# Fitting an antibody to a bacterial DUF2945 protein

The target, a bacterial DUF2945 domain-containing protein, has the sequence MPQEFRRGDRVEWNFRGRRVVGKVRKRLTARTEVAGQVVAASKDDPRYLVRSEKTGKETVRRPSGLTKLS

The starting antibody Fv is VH: QVQLQQPGAELVQPGTSVRLSCKASGYTFTDYYMHWVKQRPGQGLEWIGEIDPVDGDTNYNEKFKTKATLTVDKSSSTAYMQLSSLTSEDSAVYYCTRDDYFKEFPDYWGQGTLVTVSA VL: DIQMTQSPASLSASVGETVTITCRASGNVYSYLAWYQQKQGKSPQLLVYNADVLEDGVPSRFSGSESGTQYSLKINSLQPEDFGSYYCQHDHKIPLTFGSGTKLELK

Modelled complex:
Amino acid sequence: MPQEFRRGDRVEWNFRGRRVVGKVRKRLTARTEVAGQVVAASKDDPRYLVRSEKTGKETVRRPSGLTKLS
Amino acid sequence: QVQLQQPGAELVQPGTSVRLSCKASGYTFTDYYMHWVKQRPGQGLEWIGEIDPVDGDTNYNEKFKTKATLTVDKSSSTAYMQLSSLTSEDSAVYYCTRDDYFKEFPDYWGQGTLVTVSA
Amino acid sequence: DIQMTQSPASLSASVGETVTITCRASGNVYSYLAWYQQKQGKSPQLLVYNADVLEDGVPSRFSGSESGTQYSLKINSLQPEDFGSYYCQHDHKIPLTFGSGTKLELK
């Protein structure tokens, strides 16, 4: 089953073969604009705003692209 | 104003190496990955690799792993690509391009350096 | 590696026509696909990212779409400045790959 994540969860994701570690900032469930960029989220297709610990930069990932860390 | 300044041309001998520069200005250099892309005349685009200017971490296209070496100098906001063991196959235009972490795509390209390898 | 099969290789059209260029990915790229325009003697310029999002300053006559692993760039009502080469690119995983390009020429 797809994992749900909560704000503050420490997660990892793949960026071009790199392991990036960061935290969940927000769950997105509607088509919206984040940082001037369109995110085509919905309740049936949620997205997660995540922030890299290394760079402080944010991006958006599907739940299938995130792994929760302990 | 974002700029990626590349020398216009380099004429080099076969079997030698060349170091191509890409000087960034108008943005925070460490906020964007730098990519390098090859284009032979009248042909398409090939991704060579990328470098994270924060720590110098790289990813290469396996095709170019022994040909290209990517580095950065944070103090001068300059990315470099060294091409080694040059052959006529290396004659091309080489672009640097920055990659926005959020978009995850190159959004600004240098004007390219035409490398000509001739005997 | 994910390959991008781009078609057509060349296309002749008149000002005012509507054209569509396609790229098919050999595997899922999860909408991490961009379209670039390259005019003769110039560097590529980003038109569309994330399959359907226009880059700032790009005219609204450009649009991107996706269906499965097929991605399309549509140009409505061609203008003289739209002639040139177009490339798709995925950015899902390394190596990043480009389509082979489409040369759009004035008929």
């Amino acid at each position: 089953m797809p994992q749900e994540f909560r704000r503050g969860d420490r997660v990892e994701w793949n960026f071009r073969g790199r392991r990036v570690v960061g935290k969940v900032r927000k769950r997105l469930t509607a088509r919206t604009e984040v940082a001037g960029q369109v995110v085509a989220a919905s309740k049936d297709d949620p997205r997660y705003l995540v922030r890299s610990e290394k760079t402080g930069k944010e991006t958006v990932r599907r739940p299938s692209g995130l792994t929760k860390l302990s | 104003q974002v700029q990626l300044q590349q020398p216009g041309a380099e004429l080099v001998q076969p079997g030698t190496s060349v170091r191509l520069s890409c000087k960034a200005s108008g943005y925070t250099f460490t906020d964007y990955y730098m990519h390098w892309v090859k284009q032979r005349p009248g042909q398409g685009l090939e991704w060579i690799g990328e470098i994270d200017p924060v720590d110098g971490d790289t990813n290469y296209n396996e095709k170019f792993k022994t040909k290209a070496t990517l580095t950065v100098d944070k103090s001068s906001s300059t990315a470099y690509m060294q091409l080694s063991s040059l052959t006529s196959e290396d004659s091309a235009v080489y672009y640097c391009t920055r990659d926005d972490y959020f978009k995850e795509f190159p959004d600004y390209w240098g004007q390219g350096t035409l490398v000509t390898v001739s005997a | 590696d994910i390959q991008m099969t781009q078609s057509p290789a060349s296309l002749s059209a008149s000002v005012g026509e509507t054209v569509t260029i396609t790229c098919r990915a050999s595997g899922n790229v999860y909408s991490y696909l961009a379209w670039y325009q390259q005019k003769q003697g110039k560097s590529p310029q980003l038109l569309v990212y994330n399959a359907d999002v226009l880059e700032d300053g790009v005219p609204s006559r450009f649009s991107g779409s996706e269906s499965g692993t097929q991605y399309s760039l549509k140009i409505n009502s061609l203008q003289p400045e739209d002639f040139g080469s177009y490339y798709c690119q995925h950015d899902h995983k390394i190596p990043l790959t480009f389509g082979s390009g489409t040369k759009l020429e004035l008929k």

Numbering is sequential along each chain, and residues without a VH or VL label belong to the target. At the starting site, VH E50, VH D99 and VL D91 form salt bridges with R16. VH F102 rests on V34, Q37, T59 and V60, while VH E104 pairs with R61.

Every structure and binding effect here is a computed estimate, and none has been measured. Each mutant is compared with the parent, the best design so far.

## The VH loops and their VL neighbors

Should we expect a binding boost from Y to L at position 33, D to A at 55 and D to G at 57 in VH, with Y to F at VL position 30? No, expect a decline. In the parent, VH Y33 lies against F15 and VH D57 pairs with R18, while the other two contribute little contact. Losing that ring and charge may matter, but the mutant cannot be placed reliably, so the parent stays.

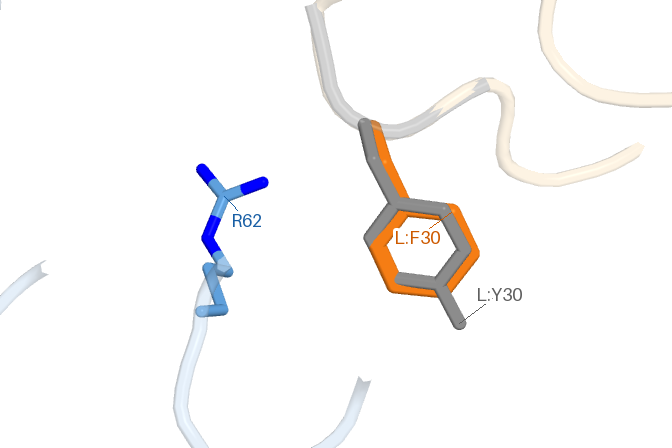
Y to F at VL position 30 near R62, overlaid on the parent's pose, with the old side chain gray, the new orange and target residues blue. These views use one predicted model apiece and draw its polar contacts as dashes; the text goes by what most predictions agree on, which may be fewer bonds.

Briefly, what do Y to K at position 101 and K to Y at 103, both in VH, do to binding? They are predicted to impair it. VH Y101 rests against K57, so a lysine there might be repelled; VH K103 only grazes Q37. With no dependable pose, that explanation remains a guess, and both mutations are dropped.

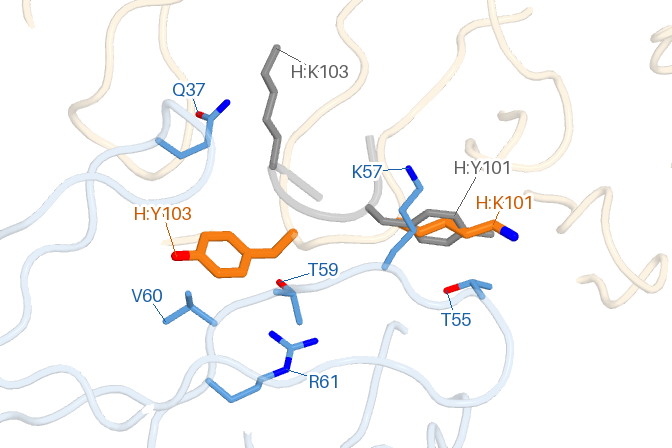
Y to K at VH position 101 and K to Y at 103, overlaid on the parent's pose near Q37, K57 and T59.

Would you estimate that F to Y at VH position 105, with I to V at VL position 94, improves, impairs or maintains binding? It likely maintains it. Either ring only brushes R16, and valine leans on R16 as isoleucine does. The parent stays.

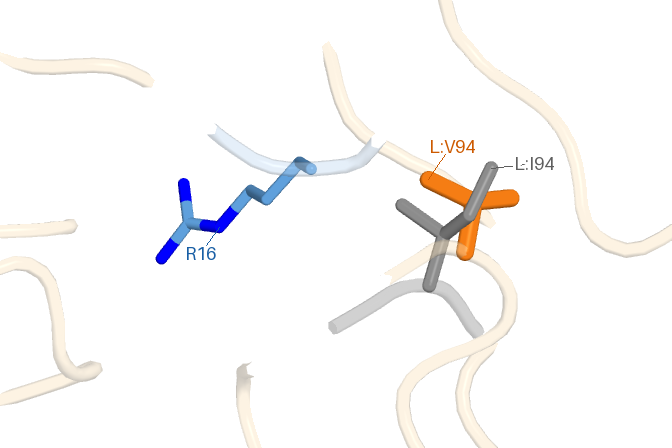
I to V at VL position 94, beside R16.

## CDR-L2 and the adjoining loops

Would V to D at VL position 53, in CDR-L2, be a step backward? No, it is a predicted step forward. Valine hardly reaches V38, whereas aspartate forms a salt bridge with R47 and a hydrogen bond to the A40 backbone. An acid apparently suits this basic edge, and the mutant becomes the parent.

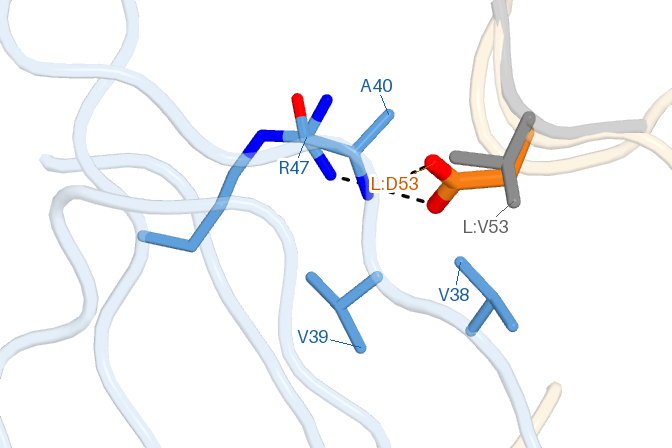
V to D at VL position 53 near V38, A40 and R47, with the old binder overlaid on the new pose.

Is N to S at position 50, with I to V at 94, both in VL, likely to strengthen binding? No, it is probably neutral. The hydrogen bond from VL position 50 to R62 involves backbone and survives the swap, and valine again meets R16. Neither mutation is kept.

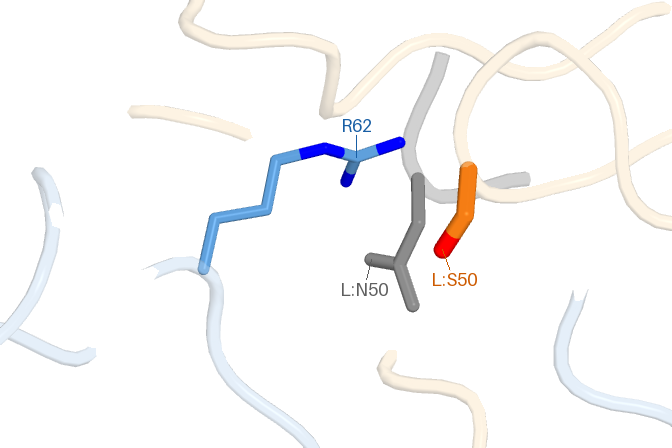
N to S at VL position 50, beside R62.

## CDR-H3 and the VL contacts around it

Does F to L at VH position 102, with H to Y at VL position 92, disrupt association? No, the model strongly favors this mutant, which becomes the parent. Leucine keeps V34, Q37, T59 and V60 but gives up A35 and V39. Tyrosine retains packing on N14 and backbone bonds with N14 and G17, though it makes fewer hydrogen bonds than histidine. Elsewhere, VH D100 now bonds to Q37 and VL Y32 to the N14 backbone. The loops may settle better, but neither mutation can be credited alone.

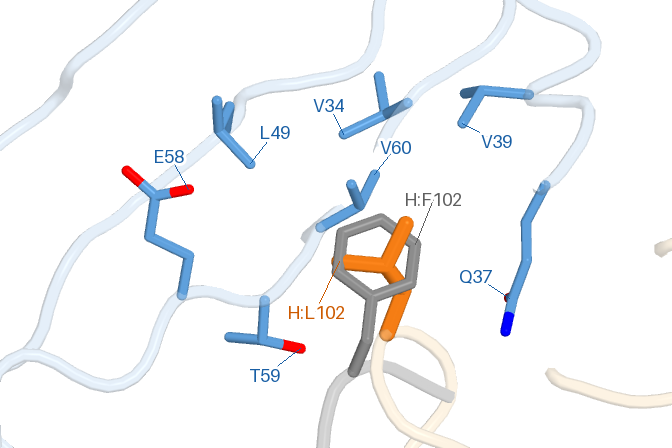
F to L at VH position 102, among V34, Q37, T59 and V60.

Should we expect a boost from L to F at VH position 102, with Y to D at 32, D to V at 53 and Y to H at 92 in VL? No, expect a steep decline. Phenylalanine regains A35, but VL D32 loses hold of N14, VL V53 cannot pair with R47 or R62, and VL H92 loses the N14 packing and G17 bond. These losses plausibly add up, and the parent stays.

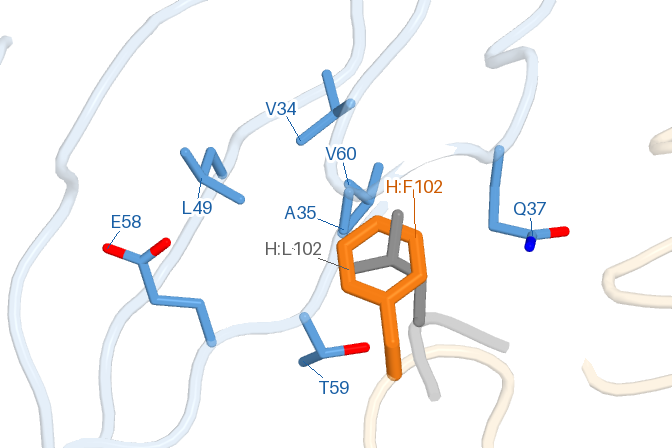
L to F at VH position 102, near V34, A35, Q37 and T59.

Briefly, how do D to N at VH position 100 and S to D at VL position 31 affect binding? They are predicted to improve it. Asparagine keeps the hydrogen bond to Q37 and also packs against it. Aspartate turns a glancing contact with R62 into a salt bridge, and VH D52 now pairs with K57. Better charge matching may help, and both mutations carry forward.

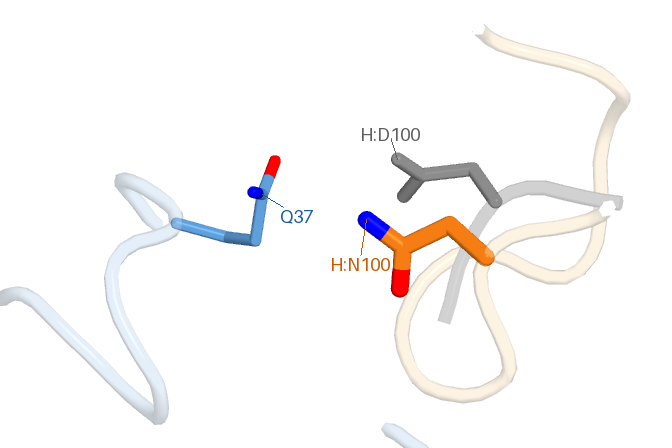
D to N at VH position 100, beside Q37.

Would N to D at position 100 and E to G at 104 in VH, with D to K at 31 and D to T at 53 in VL, improve, impair or maintain binding? They likely impair it severely. The mutant removes the acids facing R61, R62 and R47, puts a lysine where R62 had a partner, and sacrifices VH E104's packing on F15. Charge mismatch is a plausible cause, though no trustworthy pose emerges. The parent stays.

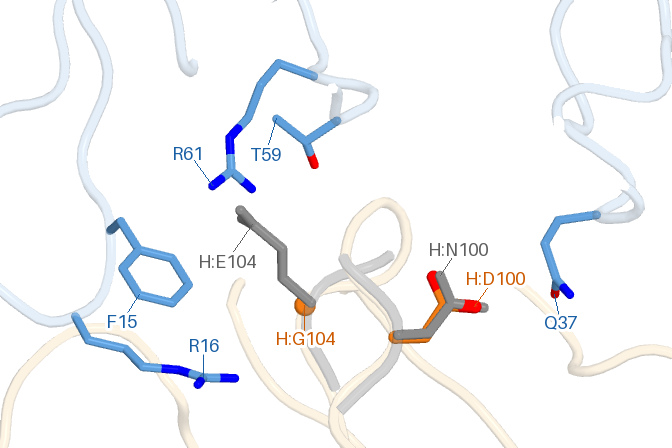
E to G at VH position 104 and N to D at 100, overlaid on the parent's pose near F15, R16, Q37 and R61.

Would P to A at position 53 and Y to P at 101 in VH, with L to F at 33 and D to N at 91 in VL, be a step backward? No, the prediction is a step forward, and all four are kept. VH P101 preserves the backbone bond to T59 and releases K57, which VH Y33 now contacts. VL N91 surrenders a salt bridge with R16, and the other two make no lasting target contact. Proline might stiffen CDR-H3, but the contacts do not clearly explain the gain.

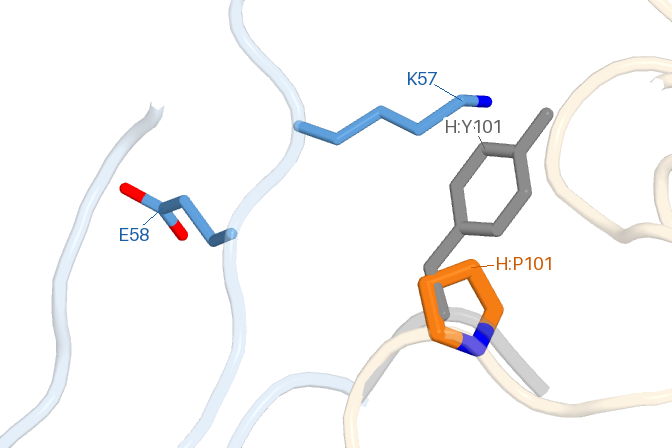
Y to P at VH position 101, near K57 and E58.

Is Y to H at VL position 32, in CDR-L1, likely to strengthen binding? No, it is probably neutral. Tyrosine bonds to the N14 backbone and packs against N14 and R61, while histidine only skims both. Those contacts seem dispensable here, but the parent stays.

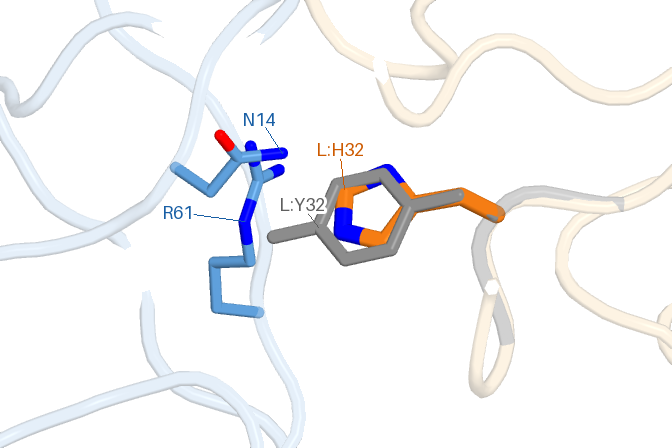
Y to H at VL position 32, near N14 and R61.

Does L to Q at VH position 102, with Y to W at VL position 32, disrupt association? Yes, the model predicts major disruption. Glutamine leaves V34 and T59 for A35, Q37 and the E58 backbone. Tryptophan still packs on N14 and R61 but loses the bond to N14, and VH E104 loses its backbone bond to R16. A polar group on a greasy patch or an oversized ring could be responsible, and both are dropped.

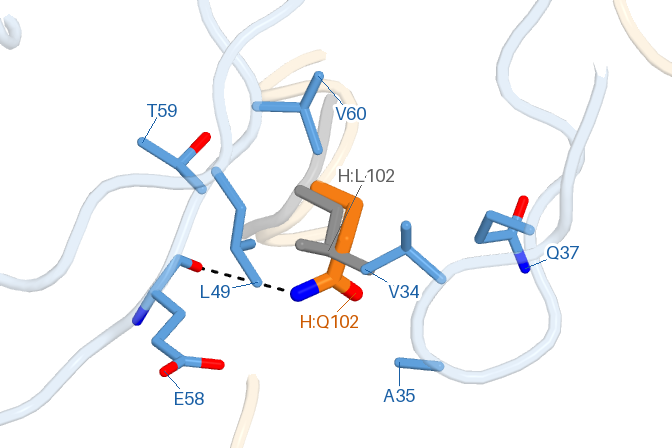
L to Q at VH position 102, near V34, Q37, E58 and T59.

## The interface rim and the loops beside it

Should we expect a boost from N to Q at VH position 59, with K to L at VL position 93? No, expect little change. Glutamine trades a hydrogen bond to R18 for packing, perhaps offset by VH D57 pairing with R18. VL position 93 remains marginal to R16 and G17. The parent stays.

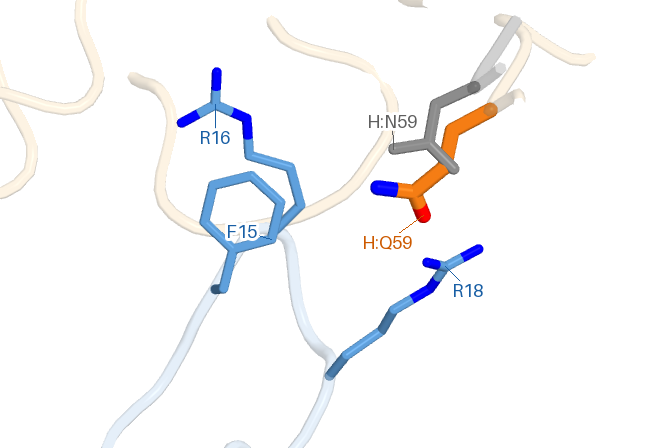
N to Q at VH position 59, near F15, R16 and R18.

Briefly, what do D to I at position 56 and I to V at 94, both in VL, do to binding? They have little predicted effect. Contact loosens with V38 and R16, respectively, suggesting that this packing contributes little. Neither mutation is kept.

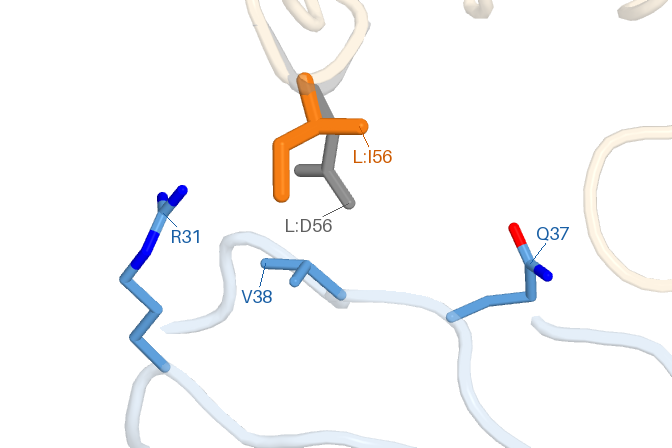
D to I at VL position 56, near R31, Q37 and V38.

Would D to G at position 52, N to K at 59 and L to F at 102 in VH, with Y to W at VL position 32, improve, impair or maintain binding? They likely impair it greatly. VH G52 forfeits the K57 salt bridge, and VH K59 brings positive charge close to R18. Both larger rings touch more of the target, VH F102 adding A35, Q37, V39 and V60 and VL W32 adding F15, yet the bond to the N14 backbone is lost. Charge or crowding could explain the fall, and the parent stays.

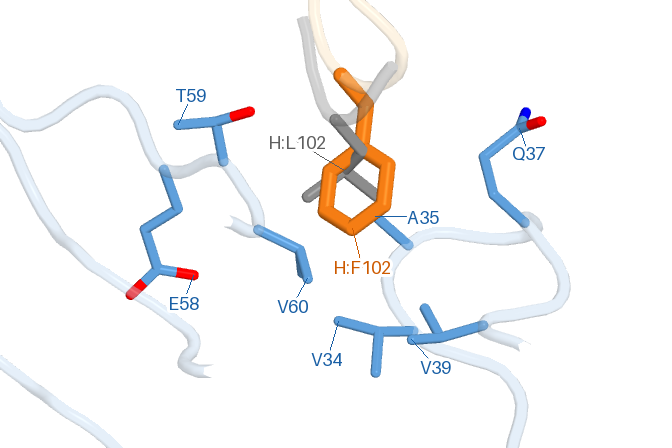
L to F at VH position 102, among V34, A35, Q37, V39, T59 and V60.

## What the target wants

The best design has a confidently modelled interface and is predicted to bind far better than the start. It carries A53, N100, P101 and L102 in VH, and D31, F33, D53, N91 and Y92 in VL: VH: QVQLQQPGAELVQPGTSVRLSCKASGYTFTDYYMHWVKQRPGQGLEWIGEIDAVDGDTNYNEKFKTKATLTVDKSSSTAYMQLSSLTSEDSAVYYCTRDNPLKEFPDYWGQGTLVTVSA VL: DIQMTQSPASLSASVGETVTITCRASGNVYDYFAWYQQKQGKSPQLLVYNADDLEDGVPSRFSGSESGTQYSLKINSLQPEDFGSYYCQHNYKIPLTFGSGTKLELK

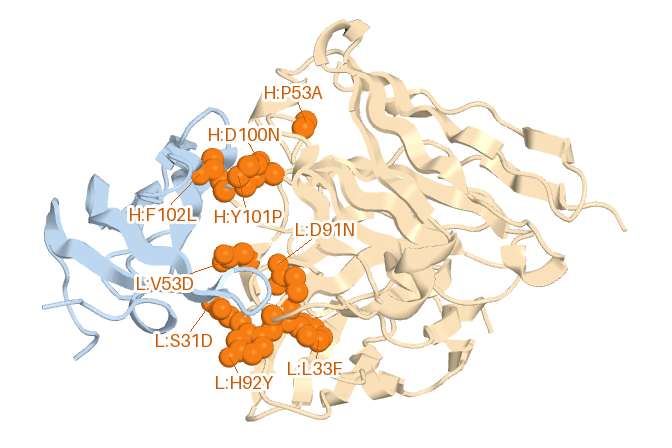
The final complex, with the target pale blue, the binder pale orange and side chains that differ from the start as orange spheres.

The predictions favor acids facing this basic surface: VH E50 and D99 at R16, VH D52 at K57, VH E104 at R61, and VL D31, D52 and D53 at R62, with VL D53 also reaching R47. Only VL D53 shows its benefit in isolation, and the acid at VL position 91 appears expendable.

Among uncharged contacts, the favored design uses aromatic VH Y33 against F15 and K57, a polar amide at VH position 100 for Q37, hydrophobic leucine at VH position 102 over V34 and T59, and VL Y92 against N14. VL position 32 accepts tyrosine or histidine, and VL position 94 isoleucine or valine.

The predictions discourage new lysines near K57, R18 or R62, glutamine or a return to phenylalanine at VH position 102, and tryptophan or aspartate at VL position 32, although each is seen only alongside other mutations.